Researcher: The binder, an antibody Fv, covers a helix, the following loop and strand, and nearby patches of a DUF3343 domain-containing protein from unclassified Bacillota.

Target: MFSYLFTFRSQTAAQSGRRILYEAGLWTQLRRAPQEVSSLGCTWGVYVEGADGVHAAQLLRAWSSPVSGAYRVHPNGFLEKAQL

Starting antibody: VH: DVQLQESGPSLVKPSQTLSLTCSVTGDSVSDQYWSWIRKFPGNRLEYMGYVDFDGNTYYNPSLKSRISITRDTSKNQYYLDLNSVTTEDTATYYCANGPLRYWGQGTLVTVSA VL: DIVLTQSPATLSVTPGNSVSLSCRASQSVDVFLHWYQQKSHESPRLLIKAATILQSGIPSRFSGSGSGTDFTLSINSVETEDFGMYFCQQGGGSNKTFGGGTKLEIK

Folding the sequences together gives this model.
């Protein structure tokens, strides 16, 4: 289940972040970010499995990926701002 | 969660094309990277290539002009075609997701006259 | 291309003892080194990703360490279900390669 969301200001940034996680062996999805967290209506998201959320944050920071936000994705779809 | 299942012939004659299908459930073929791997007799694993979420492909240079990996997003399947096979292509063939976390059960393909 | 050399080729161990398996890369792969187990007649199973990250559902007796060129898979207190082949794998991008494997067998 994809329980973490990392947002990016462009699709290119999100794809680059996704590639870092893919190289590390993490399973992810790339989608348009939900409207409630889209600062410009063009925000993109990389969804990560719950067990990998902390590791994903560490990897993205280590490779200086330009993450704009991080969120816990609840089963009902509610996005809780995450401190990772 | 994600399940992959290989299907195709178990016996192929030399010089023919080996064609395999991977059927995917629990995720969309169009949203992900999808891989083919094979295991030779003697436990040697070889990564064959992938198709990514944009439809771009990577092929192992050792297979370059012989391999094709394609997908059909409407059927949620992706495919391996390996041309001009020889007995050295006898192996167990696996489909897997991009990071090689989810694997099919594998299918033994024997190339023999 | 990056060559992964696994050692030893075969490792005999009595259940309950601990072991370490080595994987050495011909050039740096940073932390992008993964470990798989394959038992007879089964598909490979991901154990460790990115050198140190234990895959969900894998017992905690498995751990990984290393970066750059030298990597280790450790199994603390080997159990009978742990016998089989172990492979390291590098590359997340286009060019993936596997090590030759280590066979873990009962002593």
């Amino acid at each position: 289940m994809f329980s973490y969301l990392f947002t990016f200001r462009s699709q290119t940034a999100a794809q680059s972040g996704r590639r870092i996680l893919y190289e590390a062996g993490l399973w992810t999805q790339l989608r348009r970010a939900p409207q409630e967290v889209s600062s410009l209506g063009c925000t993109w998201g990389v969804y990560v499995e719950g067990a990998d959320g902390v590791h994903a944050a560490q990897l993205l920071r280590a490779w200086s990926s330009p993450v704009s936000g991080a969120y816990r994705v609840h089963p009902n779809g509610f996005l809780e701002k995450a401190q990772l | 969660d994600v399940q992959l299942q290989e299907s195709g012939p178990s016996l192929v004659k030399p010089s023919q094309t080996l064609s395999l299908t991977c059927s995917v459930t629990g995720d969309s073929v169009s949203d992900q990277y999808w891989s083919w791997i094979r295991k030779f007799p003697g436990n040697r694993l070889e990564y064959m290539g992938y198709v990514d979420f944009d439809g771009n492909t990577y092929y192992n240079p050792s297979l370059k002009s012989r391999i094709s990996i394609t997908r059909d997003t409407s059927k949620n399947q992706y495919y391996l075609d390996l041309n001009s096979v020889t007995t050295e292509d006898t192996a167990t063939y696996y489909c897997a997701n991009g990071p090689l976390r989810y694997w099919g059960q594998g299918t033994l393909v024997t190339v023999s006259a | 291309d990056i060559v992964l050399t696994q050692s030893p080729a075969t490792l005999s161990v009595t259940p309950g003892n601990s072991v370490s398996l080595s994987c050495r890369a011909s050039q740096s792969v940073d932390v992008f080194l993964h470990w798989y187990q394959q038992k007879s007649h089964e598909s490979p199973r991901l154990l460790i990703k990115a050198a140190t990250i234990l895959q969900s559902g894998i017992p905690s007796r498995f751990s990984g360490s290393g970066s750059g060129t030298d990597f280790t898979l450790s199994i603390n207190s080997v159990e009978t279900e742990d016998f089989g082949m172990y492979f390291c794998q590098q590359g997340g991008g286009s060019n993936k390669t596997f090590g030759g494997g280590t066979k873990l067998e009962i002593k």

Modeller: All structures and binding outcomes here are computed, not measured. H: and L: mark heavy- and light-chain residues, numbered sequentially along each chain; unprefixed residues are the target's. Each mutant is compared with the parent sequence, the best design so far.

Researcher: Does H:Y33F/H:R101Y gain or lose affinity?

Modeller: It loses a great deal of predicted affinity. In the parent, H:Y33 in CDR-H1 hydrogen-bonds to R19 and H:R101 in CDR-H3 forms a salt bridge with E49. The mutations remove a hydroxyl and a charge, but no reliable complex emerges to show which matters.

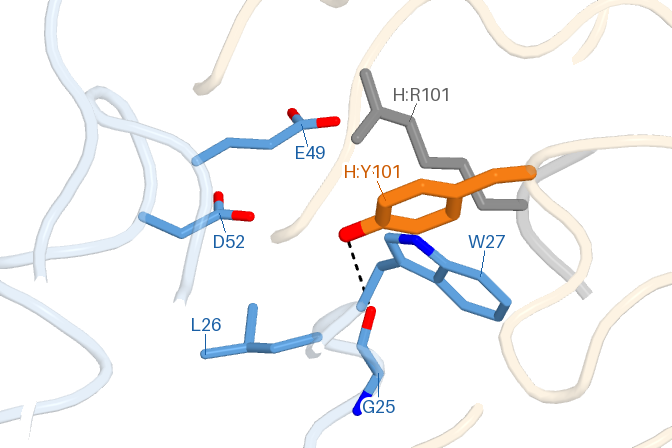
H:R101Y near W27, E49 and D52, with the old side chain gray, the new one orange and target residues blue. These views use one predicted model apiece and draw its polar contacts as dashes; only those that persist from model to model count as bonds in the text.

Researcher: Is binding lost with H:Q32Y/L:I53N?

Modeller: Yes, predicted binding declines sharply. H:Q32 hydrogen-bonds to R18 and the T28 backbone, while L:I53 in CDR-L2 rests against H55. Tyrosine may be too bulky, or asparagine too polar; the mutant's placement is too uncertain to tell.

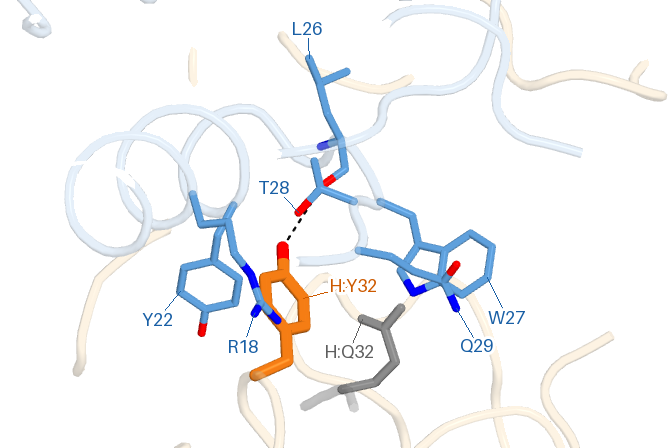
H:Q32Y near R18, W27 and T28.

Researcher: Does L:D30Y/L:I53T cost us anything?

Modeller: Yes, a large loss is predicted, with no dependable structure. L:D30 in CDR-L1 lies against W63 and becomes much bulkier, while threonine offers H55 less nonpolar surface. Either could contribute.

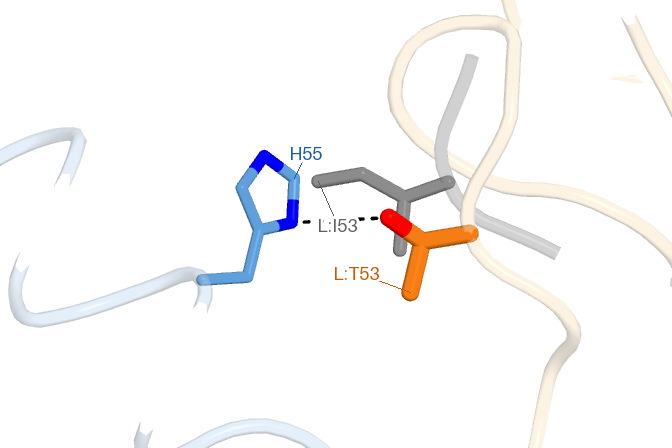
L:I53T near H55.

Researcher: Which way does binding move with H:G98V/L:I53S?

Modeller: Steeply downward in the prediction. Serine adds a hydrogen bond to H55, and valine, like glycine, only grazes Y22 and W27. Elsewhere, the H:D31 salt bridge to R31 and the L:K96 hydrogen bond to Y22 disappear, suggesting a disturbed fit.

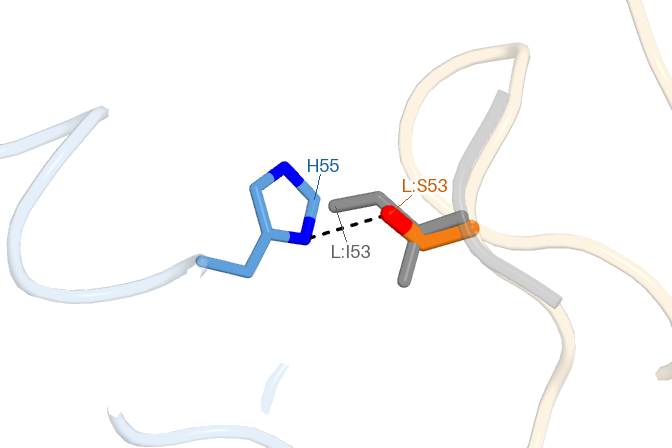
L:I53S near H55.

Researcher: Should I worry about L:F32K/L:G92N?

Modeller: Yes, binding is predicted to worsen greatly, leaving no trustworthy arrangement. The L:F32 ring sits against E23, A24 and W63, a patch lysine may cover poorly. L:G92 in CDR-L3 only brushes E23, and asparagine's effect there is unclear.

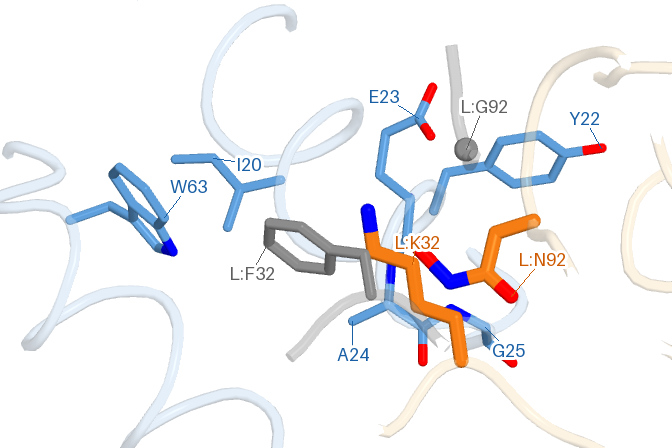
L:F32K/L:G92N near E23, A24 and W63.

Researcher: Is H:G98V/L:H34N stronger or weaker than the parent sequence?

Modeller: Much weaker, by prediction, and it cannot be placed reliably. L:H34 hydrogen-bonds to the E23 backbone and touches A24, which the shorter asparagine may not reach. Valine could also restrict CDR-H3.

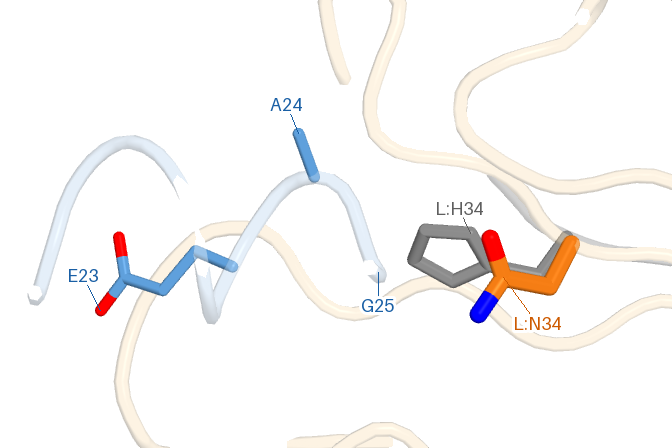
L:H34N near E23, A24 and G25.

Researcher: Tell me how H:R101T/L:F32N affects affinity.

Modeller: Predicted affinity falls heavily. Threonine cannot make the E49 salt bridge, and asparagine lacks the ring that meets W63. Without a credible complex, both explanations remain inferences.

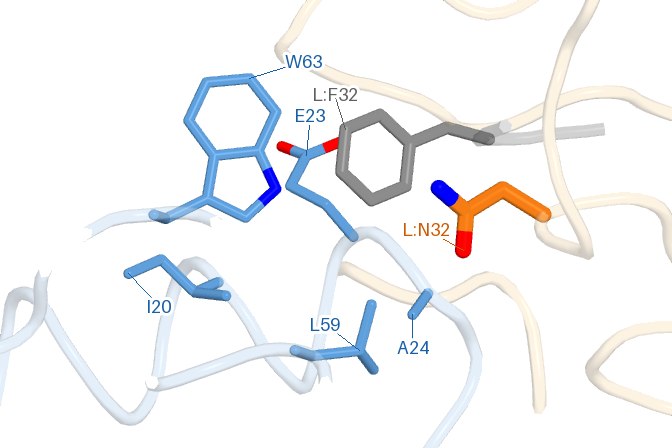
L:F32N near E23, A24 and W63.

Researcher: Do we lose binding with H:Y33W/L:F32L?

Modeller: Yes, computed binding drops sharply, with no settled orientation. Tryptophan enlarges the ring beside Y22 and removes the hydroxyl near R19. Leucine keeps L:32 nonpolar but may lack the flat face that suits W63.

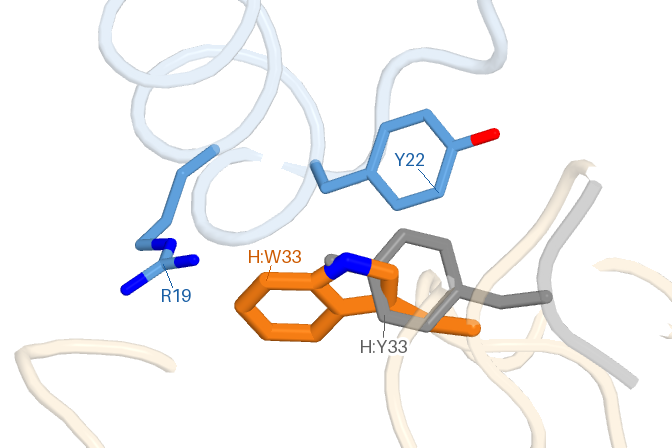
H:Y33W near R19 and Y22.

Researcher: Is there a cost to H:Y50Q/L:I53M?

Modeller: No, it gains predicted binding and becomes the parent sequence. H:Y50 in CDR-H2 hardly reaches Y22, whereas glutamine hydrogen-bonds to it. The long, flexible methionine keeps H55 and extends to L59. Either may help, despite H:F53 losing contact with R18.

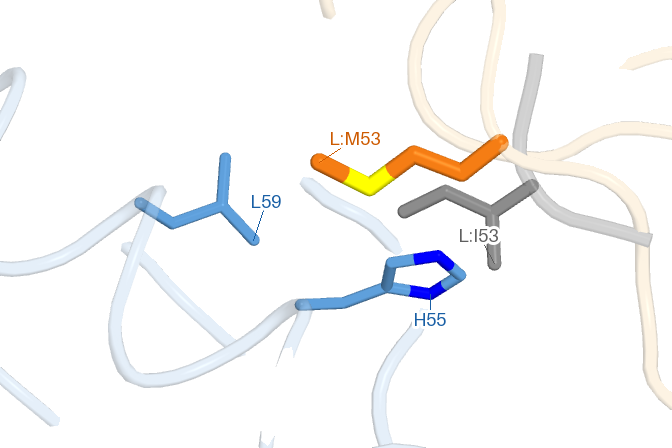
L:I53M near H55 and L59.

Researcher: What direction does H:Y33W/H:D52E take us?

Modeller: Upward: modelled binding improves, and both mutations carry forward. In this parent, H:Y33 lies against Y22 alone; tryptophan's broader ring spans R18 too. Neither acid at H:52 makes a lasting contact here. So H:Y33W is tolerated, and its earlier loss may reflect L:F32L or the different background.

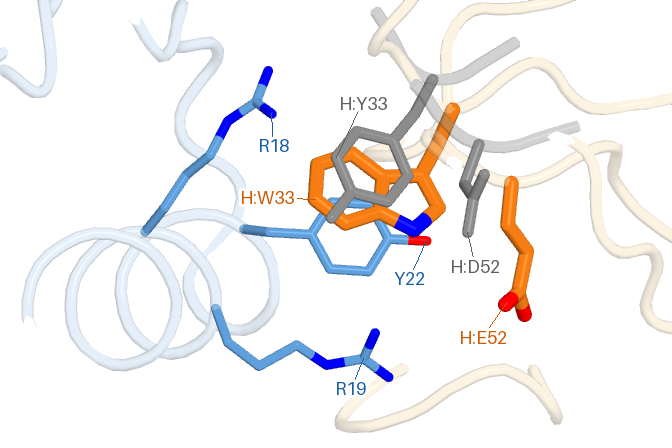
H:Y33W/H:D52E near R18, R19 and Y22.

Researcher: I'm worried about H:R101Q/L:D30T. Should I be?

Modeller: Yes, predicted binding is far worse. H:R101 has no stable partner in this parent, and glutamine only skims W27 and E49. Threonine gives up the W63 contact, while L:H34 loses E23 and A24, so the light chain may be shifting.

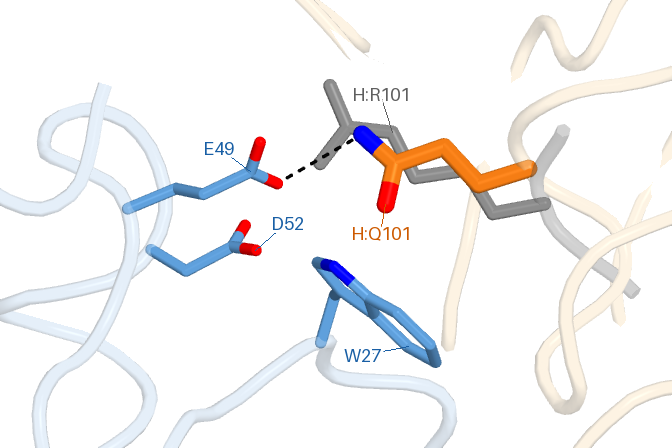
H:R101Q near W27, E49 and D52.

Researcher: Does H:Q32F/L:M53S bind more strongly or more weakly?

Modeller: Far more weakly in the prediction, without a convincing complex. Phenylalanine cannot reproduce glutamine's hydrogen bonds to R18 and T28, and serine is probably too short to span H55 and L59.

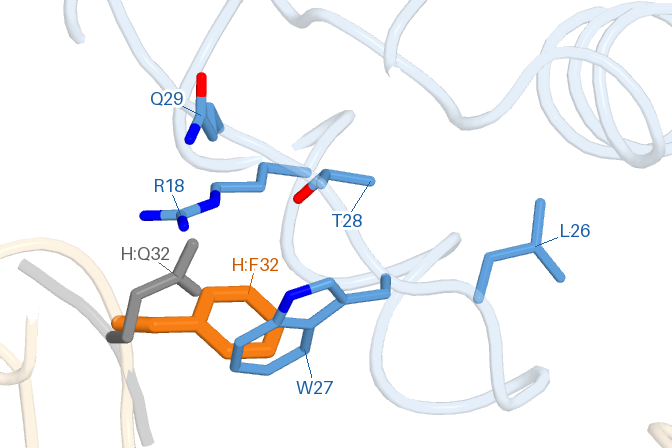
H:Q32F laid onto the earlier design's pose, near R18, W27 and T28.

Researcher: Does H:W33F/H:R101Y gain or lose affinity?

Modeller: It loses predicted affinity by a wide margin. Phenylalanine keeps R18 and Y22 and adds R19. Tyrosine, unlike the unengaged arginine, lies along G25 to W27 and hydrogen-bonds to D52 and the G25 backbone. H:D27 loses its hydrogen bond to W27, but the contacts hardly explain such a drop.

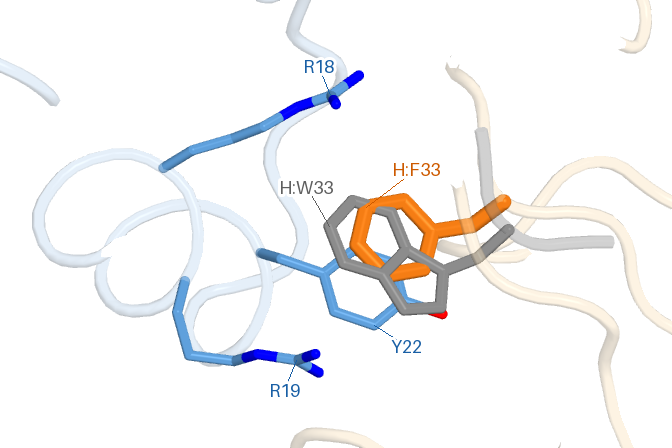
H:W33F near R18, R19 and Y22.

Researcher: Is binding lost with H:F53G/H:N97M?

Modeller: No, a gain is predicted, making this the parent sequence. Glycine removes a ring that only grazes Q15 and R18. Methionine, like asparagine, meets W27, but its nonpolar chain may suit the indole better. H:V2 also reaches W27, though H:W34 leaves it. H:D31 gains a salt bridge to R18 and a hydrogen bond to the L30 backbone, while H:Q32 releases R18.

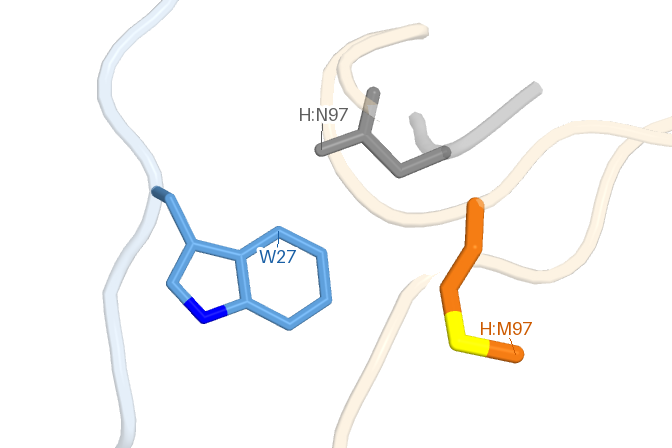
H:N97M near W27.

Researcher: Does H:D27V/H:N56D cost anything?

Modeller: Yes, predicted binding declines. Neither original residue holds the target steadily in this parent; valine only brushes Q29 and the new aspartate finds no partner. The cost may be indirect, as H:D31 swaps R18 and L30 for R31, and H:R101 loses the W27 contact it has in this parent.

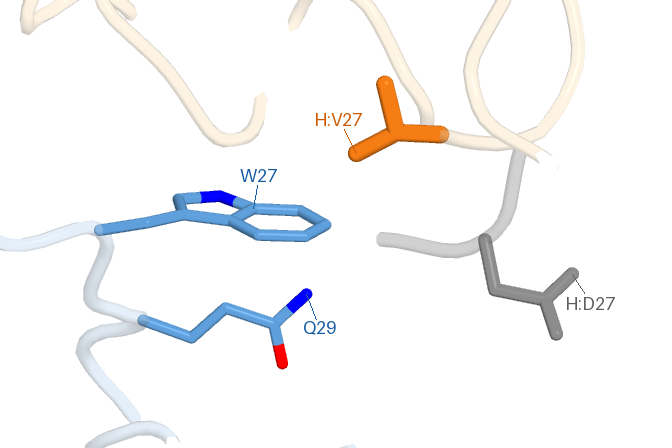
H:D27V near W27 and Q29.

Researcher: Which way does H:G98V/L:K96M move binding?

Modeller: Sharply downward, as modelled. Valine rests on Y22 more firmly than glycine, but methionine loses both lysine's packing and its hydrogen bond there. H:D31 and H:W33 also lose contacts with R18. Every H:G98V mutant so far fares badly, though always alongside another mutation.

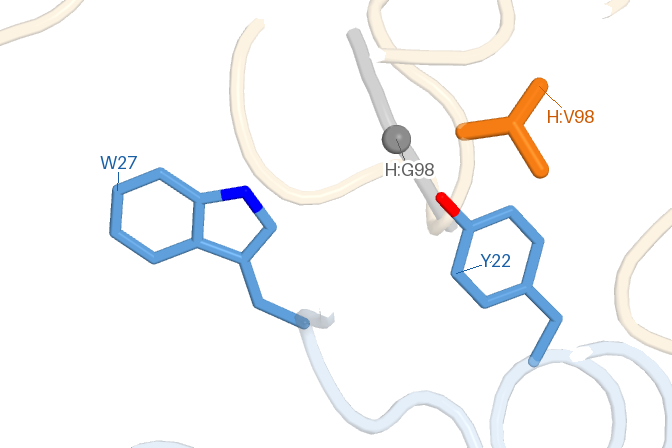
H:G98V near Y22 and W27.

Researcher: Should H:W33F/L:M53I worry me?

Modeller: Yes, binding is predicted to weaken. Phenylalanine still meets R18 and Y22, but with a smaller ring. Isoleucine keeps H55 yet misses L26, which methionine reaches in this parent. Reduced coverage at either site could explain it.

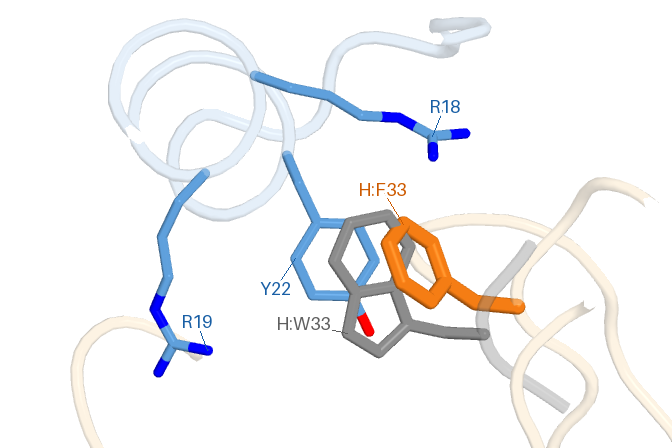
H:W33F near R18, R19 and Y22.

Researcher: Which design comes out best, and what does this target want?

Modeller: The best carries H:Y33W/H:Y50Q/H:D52E/H:F53G/H:N97M/L:I53M. It is predicted to bind far better than the start, with a confidently modelled interface.

Final antibody: VH: DVQLQESGPSLVKPSQTLSLTCSVTGDSVSDQWWSWIRKFPGNRLEYMGQVEGDGNTYYNPSLKSRISITRDTSKNQYYLDLNSVTTEDTATYYCAMGPLRYWGQGTLVTVSA VL: DIVLTQSPATLSVTPGNSVSLSCRASQSVDVFLHWYQQKSHESPRLLIKAATMLQSGIPSRFSGSGSGTDFTLSINSVETEDFGMYFCQQGGGSNKTFGGGTKLEIK

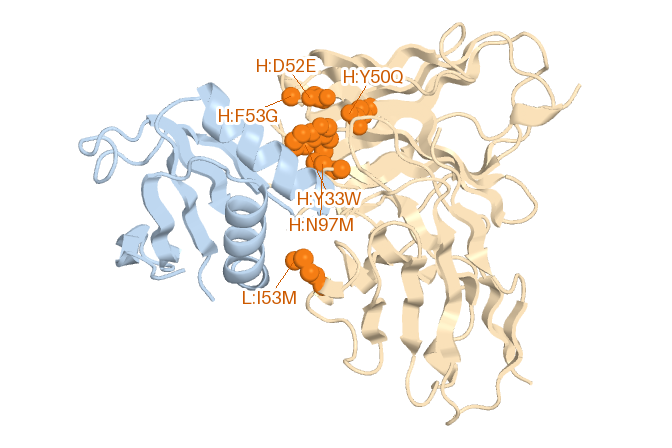
The final complex, with the target pale blue, the binder pale orange and side chains that differ from the start as orange spheres.

Modeller: The predictions favor surrounding the target's Y22 and W27. H:P99 touches both. Y22 takes a broad ring at H:W33 and hydrogen bonds from H:Q50 and L:K96, while W27 takes packing from H:V2, H:M97, H:R101 and H:Y102. Acids at H:D31 and H:E52 pair with R18 and R19 in the final model, and H:Q32 bonds to the T28 backbone.

On the light chain, they favor an aromatic L:F32 against E23, A24 and W63, L:H34 bonding to the E23 backbone, positive L:K49 opposite D52, and a long nonpolar L:M53 across L26 and H55.

They disfavor aromatics at H:32, valine at H:98, small polar residues at L:53, and the replacements tried for H:R101, L:D30 and L:F32. Because every mutation comes paired, these are patterns, and none has a proven effect on its own.